Our target is a PQQ enzyme repeat protein from the Planctomycetaceae, and the sequence we have may be just one domain of it. The site combines acidic and hydrophobic side chains, mostly on loops, and the binder facing it is a nanobody of 125 residues.

Here is the target: MSGGFLDDNAFSDQRPRRADSYQITDLLFLGFNSRVLAMDRDTGALIWSWKAPKGRSSYVAVLVDDEQLFVSIDGYTYCLDPFSGDQLWFNGLKGFGYGLPTLATAEQHTNSAGAAEMRAREQRRRNNSAQ

And here is the starting nanobody: QVQLQESGGGLVQAGGSLRLSCAASGHTDNLFTVGWFRQAPGKEREFVGAIVLVRDSTSYADSVKDRFTISRDNAKNTVYLEMNNLKPEDTAVYYCAAAEKLSRYLYPPEKYDYWGQGTQVTVSS

Structure prediction before any mutation:
Amino acid sequence: MSGGFLDDNAFSDQRPRRADSYQITDLLFLGFNSRVLAMDRDTGALIWSWKAPKGRSSYVAVLVDDEQLFVSIDGYTYCLDPFSGDQLWFNGLKGFGYGLPTLATAEQHTNSAGAAEMRAREQRRRNNSAQ
Amino acid sequence: QVQLQESGGGLVQAGGSLRLSCAASGHTDNLFTVGWFRQAPGKEREFVGAIVLVRDSTSYADSVKDRFTISRDNAKNTVYLEMNNLKPEDTAVYYCAAAEKLSRYLYPPEKYDYWGQGTQVTVSS
Repeated sequence: MSGGFLDDNAFSDQRPRRADSYQITDLLFLGFNSRVLAMDRDTGALIWSWKAPKGRSSYVAVLVDDEQLFVSIDGYTYCLDPFSGDQLWFNGLKGFGYGLPTLATAEQHTNSAGAAEMRAREQRRRNNSAQ
Repeated sequence: QVQLQESGGGLVQAGGSLRLSCAASGHTDNLFTVGWFRQAPGKEREFVGAIVLVRDSTSYADSVKDRFTISRDNAKNTVYLEMNNLKPEDTAVYYCAAAEKLSRYLYPPEKYDYWGQGTQVTVSS
């Protein structure tokens, strides 16, 4: 096995200044009627729409964290690319039934300045998840 | 179902200016991004800059920042690359590319769905 097979960081080292398309905070995500939509939060322009291949529900739960978009619908779970709407994975959760989910993730904590921000971010997530 | 055609390449003296055009035809209503790339002989294709059409926001590689400007004429479905203060190291085949999906980053060429045939730019000293 060549050592090059496990080294795929080349593009992260070549990022030009001003080469970002959008920041994740420029997007608004909507989940409803078996769909997830992404919109430009400043203009309302539709960026993409995605219809769930499995699951039919007026209620679609979404959670965006660390540039991943998690979707729960009708007992099914998906992960989408928040910028393109491409489906990255699917889990049908066979045997767990259906119901209204609570979605949550966790965050990392690193130093005193970063520690304060991470604690504040965790509190916002808990408030969003406690509905 | 989108065709891209570059034009405006040629030979120019160092310090000079040149404007490239990228004309798009076909089903262009779904395009989100137009990028410019270049490739010198024996080198990999290099990101030059891009415009995100929904915002008219532009981004540039560090090597061309402040010398190159991307703009568009929506009525003509055309994106321009205005190149000023050209240097011999800017010599390359220039390609325009278009993407139908928004991506996190503009520089990876694999995120672009359509490519033009390229136009040669040669900067003599």

Numbering runs sequentially along each chain, with no antibody scheme applied. Every structure and outcome we discuss is a computed prediction about the interface, and none is measured.

At the start, the nanobody leans mainly on CDR2 and CDR3. In CDR2, Arg55 forms salt bridges with the target's Asp26, Asp40 and Asp42. In CDR3, Leu102 lies against the target's Ser21, Tyr22, Ile47 and Phe83, flanked by Lys101, which pairs with target Asp86, and Arg104, which pairs with target Asp20 and Glu67. In each round, a script mutates the best design so far, which we call the baseline.

We begin with p.Ser59Gly/p.Leu102Glu/p.Tyr107Phe, which yields a far looser predicted binder. In the baseline, Ser59 hydrogen bonds to the backbone of target Arg18, Tyr107 rests against target Arg15 and Ala19, and Leu102 covers a largely hydrophobic patch. The variant cannot be placed reliably, so we have no new contacts to read. Putting a carboxylate on that patch looks costly, but the other mutations may contribute.

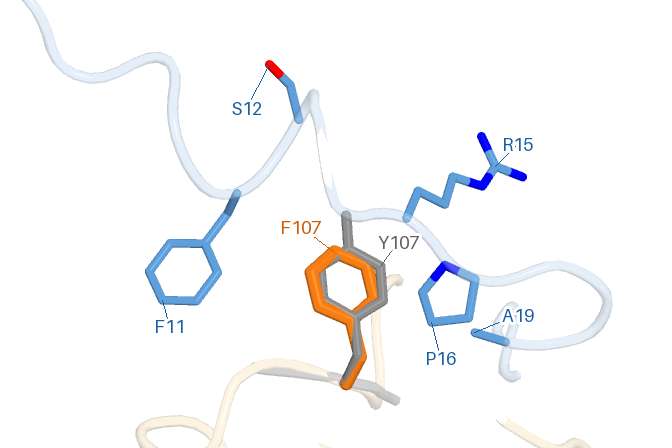
Here p.Tyr107Phe is laid onto the earlier pose near target Arg15, Pro16 and Ala19, with the old side chain gray, the new one orange and target residues blue. In every panel, a dashed line is a polar contact in that particular model; only those that persist from model to model count as bonds in the text.

So here's the deal with round two's p.Arg104Tyr: it is predicted to bind far worse. Arg104 offers a positive charge to the target's Asp20 and Glu67 while also lying against Phe83. Tyrosine might suit an aromatic neighbor, but it cannot make salt bridges, and no dependable pose emerges. Since this mutation comes alone, we can infer that the arginine matters, probably for its charge and reach.

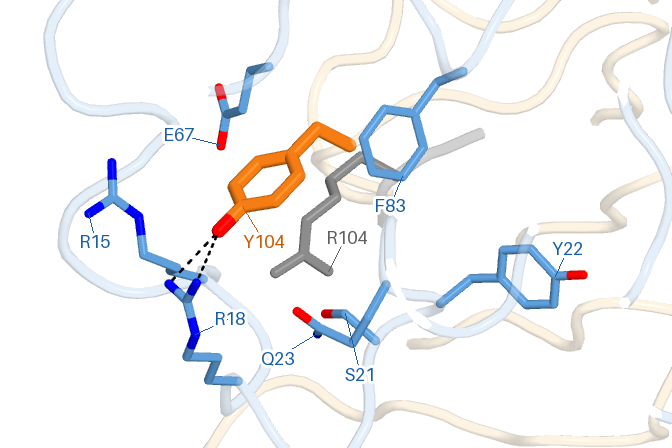
The p.Arg104Tyr mutation is shown with target Ser21, Tyr22, Glu67 and Phe83.

In round three, scoring p.Phe32Arg/p.Lys101Glu/p.Leu102Pro suggests much poorer binding. Phe32, in CDR1, loses the ring that touches target Ile47. Lys101 reverses its charge beside target Asp86. Proline at 102 removes both the leucine side chain and the backbone amide hydrogen, at a residue whose backbone bonds to target Ser84. Any of these could hurt, and without a trustworthy pose we cannot separate them.

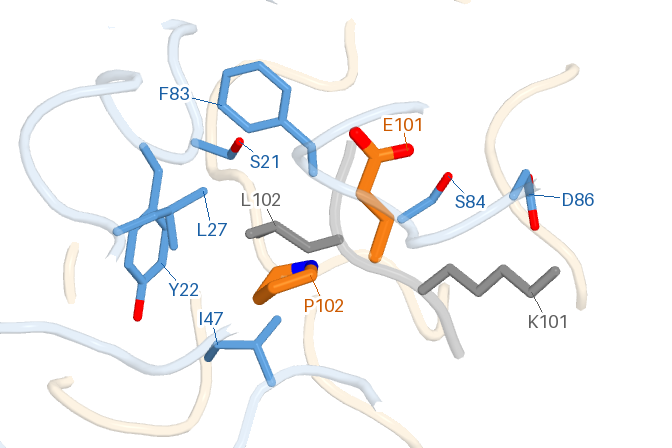
Here p.Lys101Glu/p.Leu102Pro is laid onto the earlier pose near target Tyr22, Ile47, Phe83, Ser84 and Asp86.

Round four is p.Phe32Leu, and predicted binding improves over the baseline. Leucine keeps the hydrophobic contact with target Ile47, and the nanobody settles differently. Its Val52 moves from target Ser21 to Tyr22, its Val54 leaves Tyr22 for Asp40 and Ile47, and its Ser59 gives up the bond to Arg18. Perhaps the smaller side chain lets CDR2 find a better seat. We carry Leu32 forward.

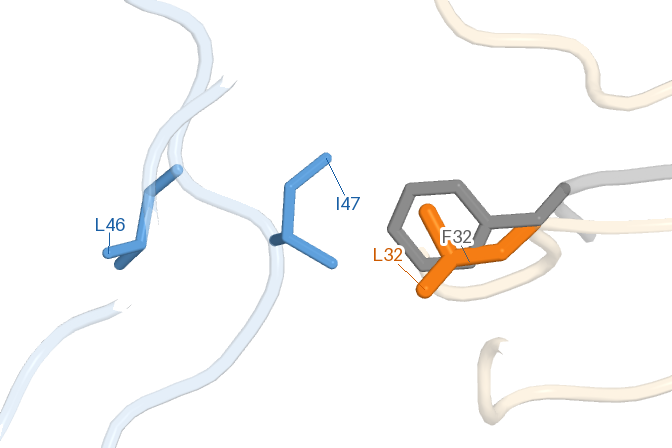
The p.Phe32Leu mutation is shown beside target Leu46 and Ile47.

In round five, the binder bearing p.Ser59Arg is expected to engage the target far less tightly than the baseline does. Ser59 now only grazes target Pro16 and Ser21. Arginine contacts Ser21 and hydrogen bonds to the backbone of target Asp20, which sounds useful. But the binder moves, and its Ser57 loses both its hydrogen bond and its packing with target Tyr22. The long side chain seems to gain its contacts at a neighbor's expense.

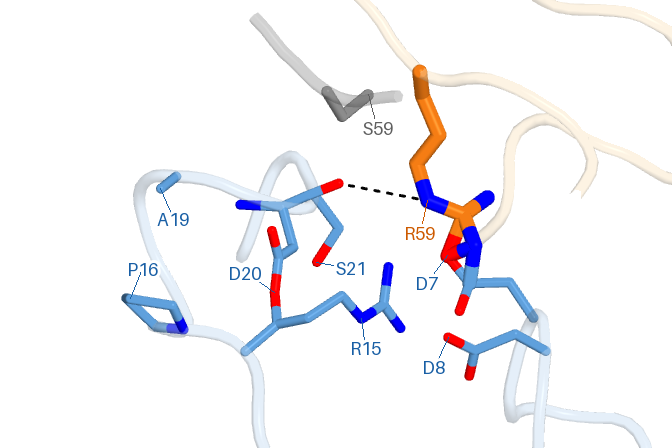
The p.Ser59Arg mutation is shown with target Pro16, Ala19, Asp20 and Ser21.

Round six applies p.Val52Ile, which yields a looser binder in the prediction. Valine touches target Tyr22, and isoleucine, one carbon larger, touches Ser21 as well. Again the binder repositions, and again its Ser57 comes away from Tyr22. The likely lesson is that this part of CDR2 has little room to spare.

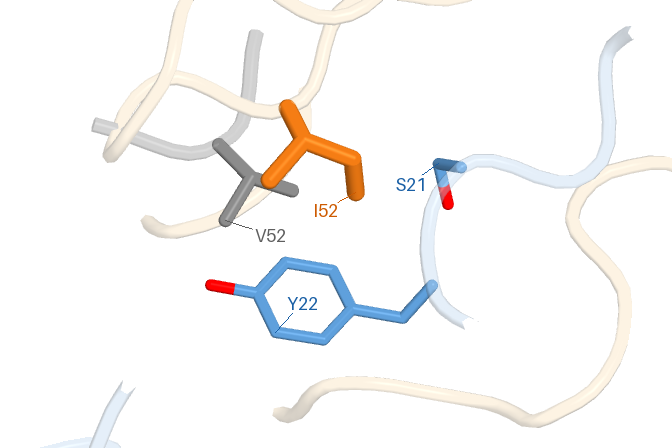
The p.Val52Ile mutation is shown next to target Ser21 and Tyr22.

For round seven we have p.Arg55Lys/p.Ser59Asp/p.Ser103Ala, and this variant is predicted to bind better. Lysine keeps the salt bridges to target Asp26, Asp40 and Asp42, and still lies against Tyr22 and Asp26, while its other close contact switches from Asp42 to Asp40. Asp59 makes firmer contact with target Ser21 than serine does, and Ala103, like the serine it replaces, just brushes target Phe83.

Notice that the binder's Ser57 loses its hydrogen bond to Tyr22 here too, though it keeps the packing, so that bond alone does not decide the outcome. This round cannot assign credit among the mutations, and all three enter the baseline.

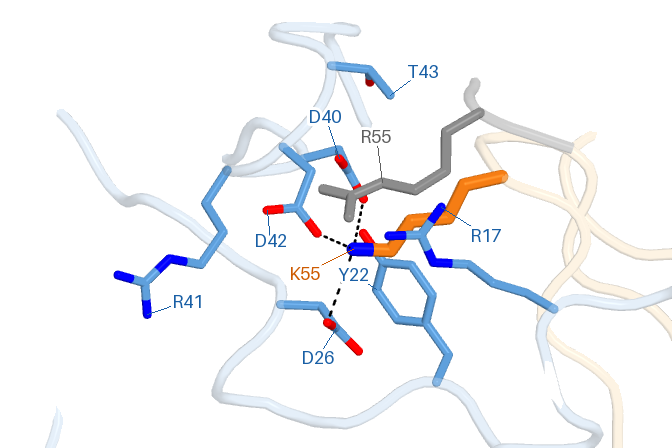
The p.Arg55Lys mutation is shown among target Tyr22, Asp26, Asp40 and Asp42.

In round eight, scoring p.Leu32Gln/p.Ser57Gly points to far poorer binding. Gln32 trades hydrophobic contact with target Ile47 for a hydrogen bond to its backbone. Gly57, having no side chain, lets go of target Tyr22 and only skims Ser21. In the altered pose, the binder's Asp59 leaves Ser21 and its Arg104 approaches target Arg18, a like charge. The new hydrogen bond apparently cannot offset all that.

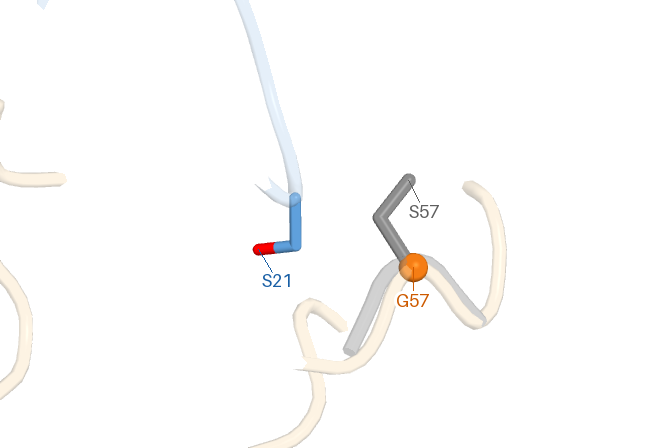
Here p.Ser57Gly is shown near target Ser21, with the old binder laid onto the new pose.

Round nine is p.Leu106Thr, and modelled binding deteriorates sharply. Leu106 touches the target in the starting design but has no consistent contact by now, and neither does threonine. The binder moves, and its Lys55 slides from target Asp26 toward Asp42. The contacts do not explain so large a loss, though the leucine may help shape CDR3.

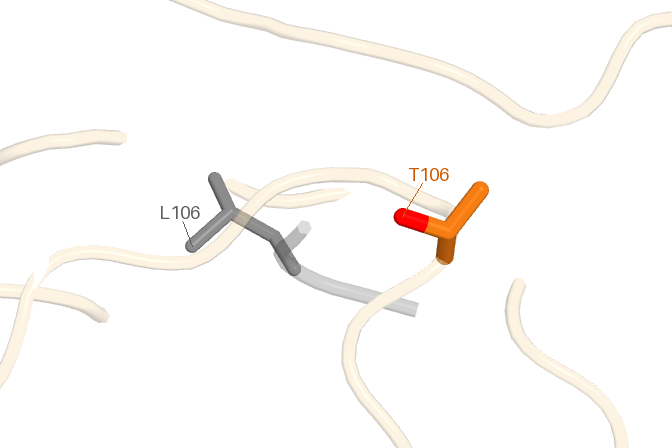
Here p.Leu106Thr is shown with the old binder laid onto the new pose and no target residue close enough to draw.

In round ten, the binder bearing p.Ser57Asn/p.Glu110Lys is predicted to engage the target more tightly than the baseline does. Where Ser57 touches only target Tyr22, asparagine lies along Asp20, Ser21 and Tyr22 and hydrogen bonds to the Asp20 backbone. A small amide is well suited to such an exposed loop. Position 110 makes no lasting contact either way, although extra positive charge could suit this acidic site, so neither mutation gets sole credit. The binder's Leu32 drifts off target Ile47, and we carry both mutations forward.

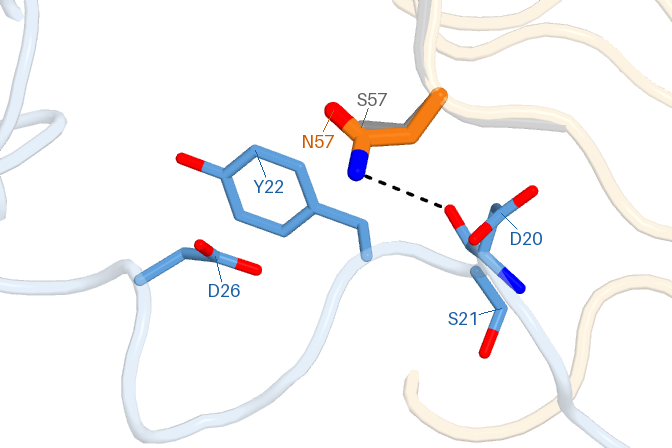
Here p.Ser57Asn is shown along target Asp20, Ser21 and Tyr22, with the old binder laid onto the new pose.

Round eleven applies p.Val52Tyr/p.Asn57Trp/p.Lys101His and yields a much looser predicted binder, with no reliable placement. Large rings replace Val52 and Asn57, both of which sit against target Tyr22, so crowding is plausible. Histidine, meanwhile, is shorter than lysine and mostly neutral, a poor substitute in the salt bridge to target Asp86.

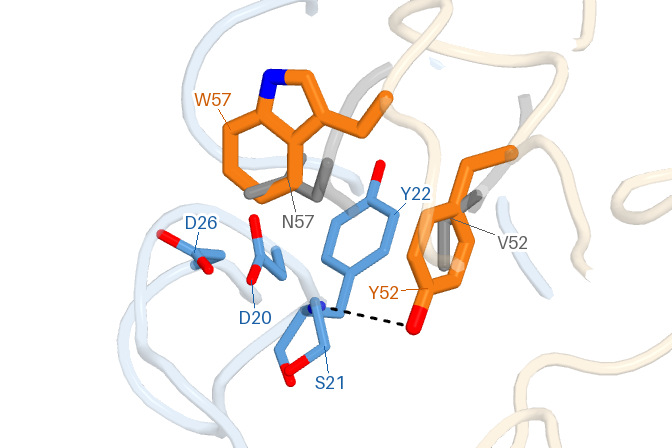
The p.Val52Tyr/p.Asn57Trp mutations are shown with target Asp20, Ser21, Tyr22 and Asp26.

Here's the deal with p.Asn57Ser/p.Asp59Ser/p.Leu102Ile in round twelve: it is expected to bind far worse. The serines undo the changes facing target Asp20 and Ser21, while isoleucine moves the side chain's branch point at the patch formed by target Tyr22, Ile47 and Phe83. No convincing pose is found. Earlier baselines dock with both serines, which casts suspicion on isoleucine without isolating it.

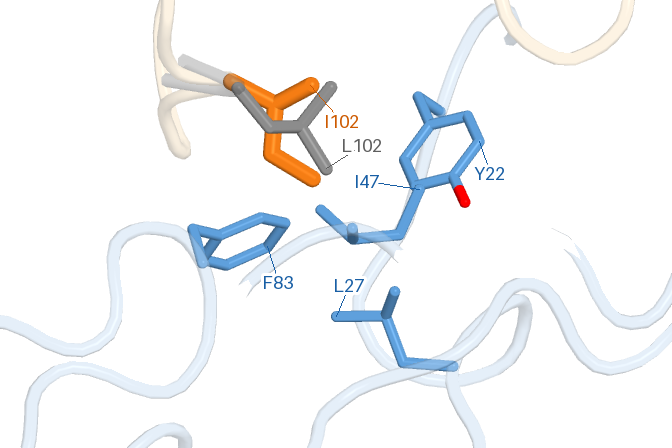
The p.Leu102Ile mutation is shown facing target Tyr22, Leu27, Ile47 and Phe83.

In round thirteen, scoring p.Leu102Phe suggests far poorer binding. Leucine nestles against target Tyr22, Ile47 and Phe83, whereas the phenylalanine variant has no credible docked position. This time position 102 changes alone and stays hydrophobic, so we can infer that the patch is selective about size and shape.

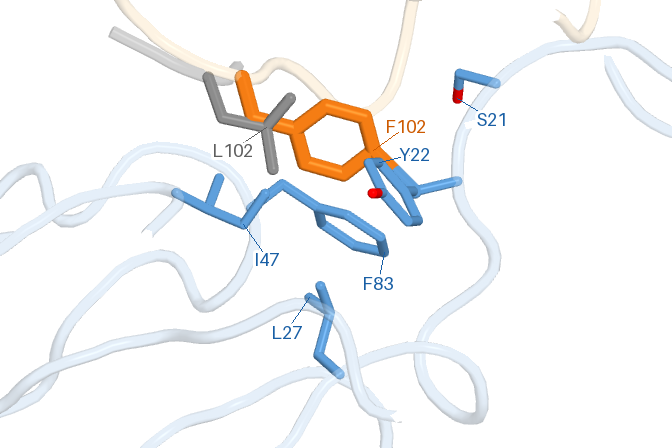
The p.Leu102Phe mutation is shown with target Tyr22, Leu27, Ile47 and Phe83.

Round fourteen is p.Ala99Gly/p.Ala103Ser/p.Tyr107Asp, and predicted binding falls far below the baseline. Only Ala103 touches the target beforehand, faintly, at Phe83, and none of the replacements holds a contact. Yet the binder rearranges. Its Lys55 no longer lies against target Tyr22 and Asp26 and meets Thr43, and its Val54 leaves Ile47. Leu32 regains target Ile47 and Arg104 finds a salt bridge with target Asp81, apparently too little compensation. An altered CDR3 shape could be behind this.

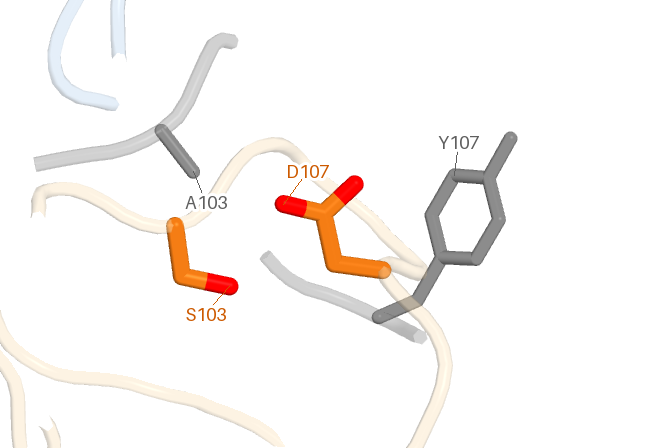
Here p.Ala103Ser/p.Tyr107Asp is shown with the old binder laid onto the new pose and no target residue within drawing range.

In round fifteen, the binder bearing p.Lys55Arg is modelled to engage the target less tightly than the baseline does. The salt bridges to target Asp26, Asp40 and Asp42 survive. However, arginine lies against Asp40, Asp42 and Thr43, giving up lysine's packing with Tyr22 and Asp26, while the binder's Val54 picks up Tyr22. This isolates one change from round seven and suggests that, in the present background, the slimmer lysine fits better.

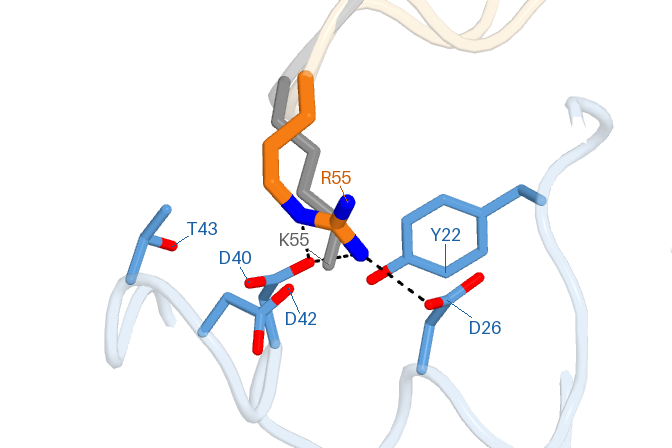
The p.Lys55Arg mutation is shown among target Tyr22, Asp26, Asp40, Asp42 and Thr43.

Round sixteen applies p.Thr58Asp/p.Leu102Gln/p.Ala103Phe, which yields a far looser predicted binder. Thr58 bonds to target Ser21 backbone to backbone, and aspartate might disturb that arrangement. Glutamine brings a polar group to the hydrophobic patch, and phenylalanine adds bulk beside target Phe83. With the pose unresolved, these remain possibilities.

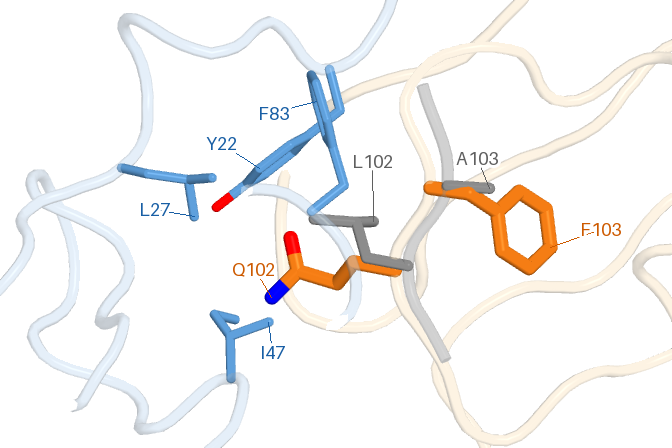
Here p.Leu102Gln/p.Ala103Phe is laid onto the earlier pose near target Tyr22, Leu27, Ile47 and Phe83.

That leaves the design from round ten as the best overall, carrying p.Phe32Leu/p.Arg55Lys/p.Ser57Asn/p.Ser59Asp/p.Ser103Ala/p.Glu110Lys. It is predicted to bind far better than the starting nanobody, though confidence in its interface is only moderate.

Here is its sequence: QVQLQESGGGLVQAGGSLRLSCAASGHTDNLLTVGWFRQAPGKEREFVGAIVLVKDNTDYADSVKDRFTISRDNAKNTVYLEMNNLKPEDTAVYYCAAAEKLARYLYPPKKYDYWGQGTQVTVSS

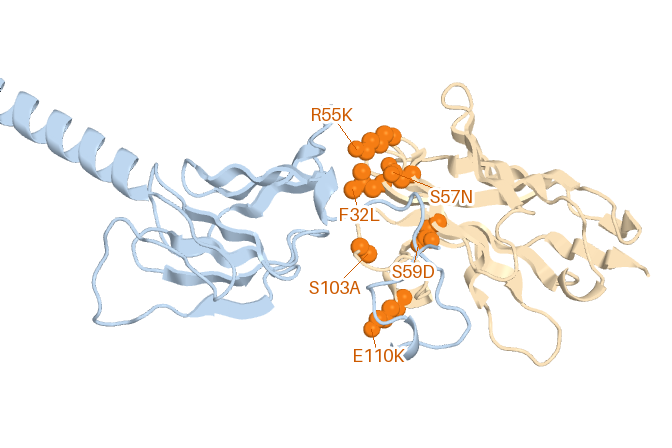
The whole final complex has the target in pale blue and the binder in pale orange, with side chains that differ from the start as orange spheres.

So what does this target want? The predictions favor a hydrophobic anchor surrounded by positive charges. The anchor is the binder's Leu102, against target Tyr22, Ile47 and Phe83. The charges are Lys55 at target Asp26, Asp40 and Asp42, Lys101 at Asp86, and Arg104 at Glu67. Along the target's Asp20 to Tyr22 loop, they favor compact side chains: Val52, Asn57 and Asp59, with Thr58 supplying a backbone hydrogen bond. Val54 adds contact with target Asp40 and Ile47, and at binder position 32, leucine is preferred to phenylalanine.

The predictions argue against extra bulk at binder positions 52 and 59, against losing the charge at 104, and against replacing Leu102, although only phenylalanine is tried there alone. They also advise care with CDR3 residues such as Leu106, which can matter without touching the target, and with any new contact that pulls neighboring residues out of place.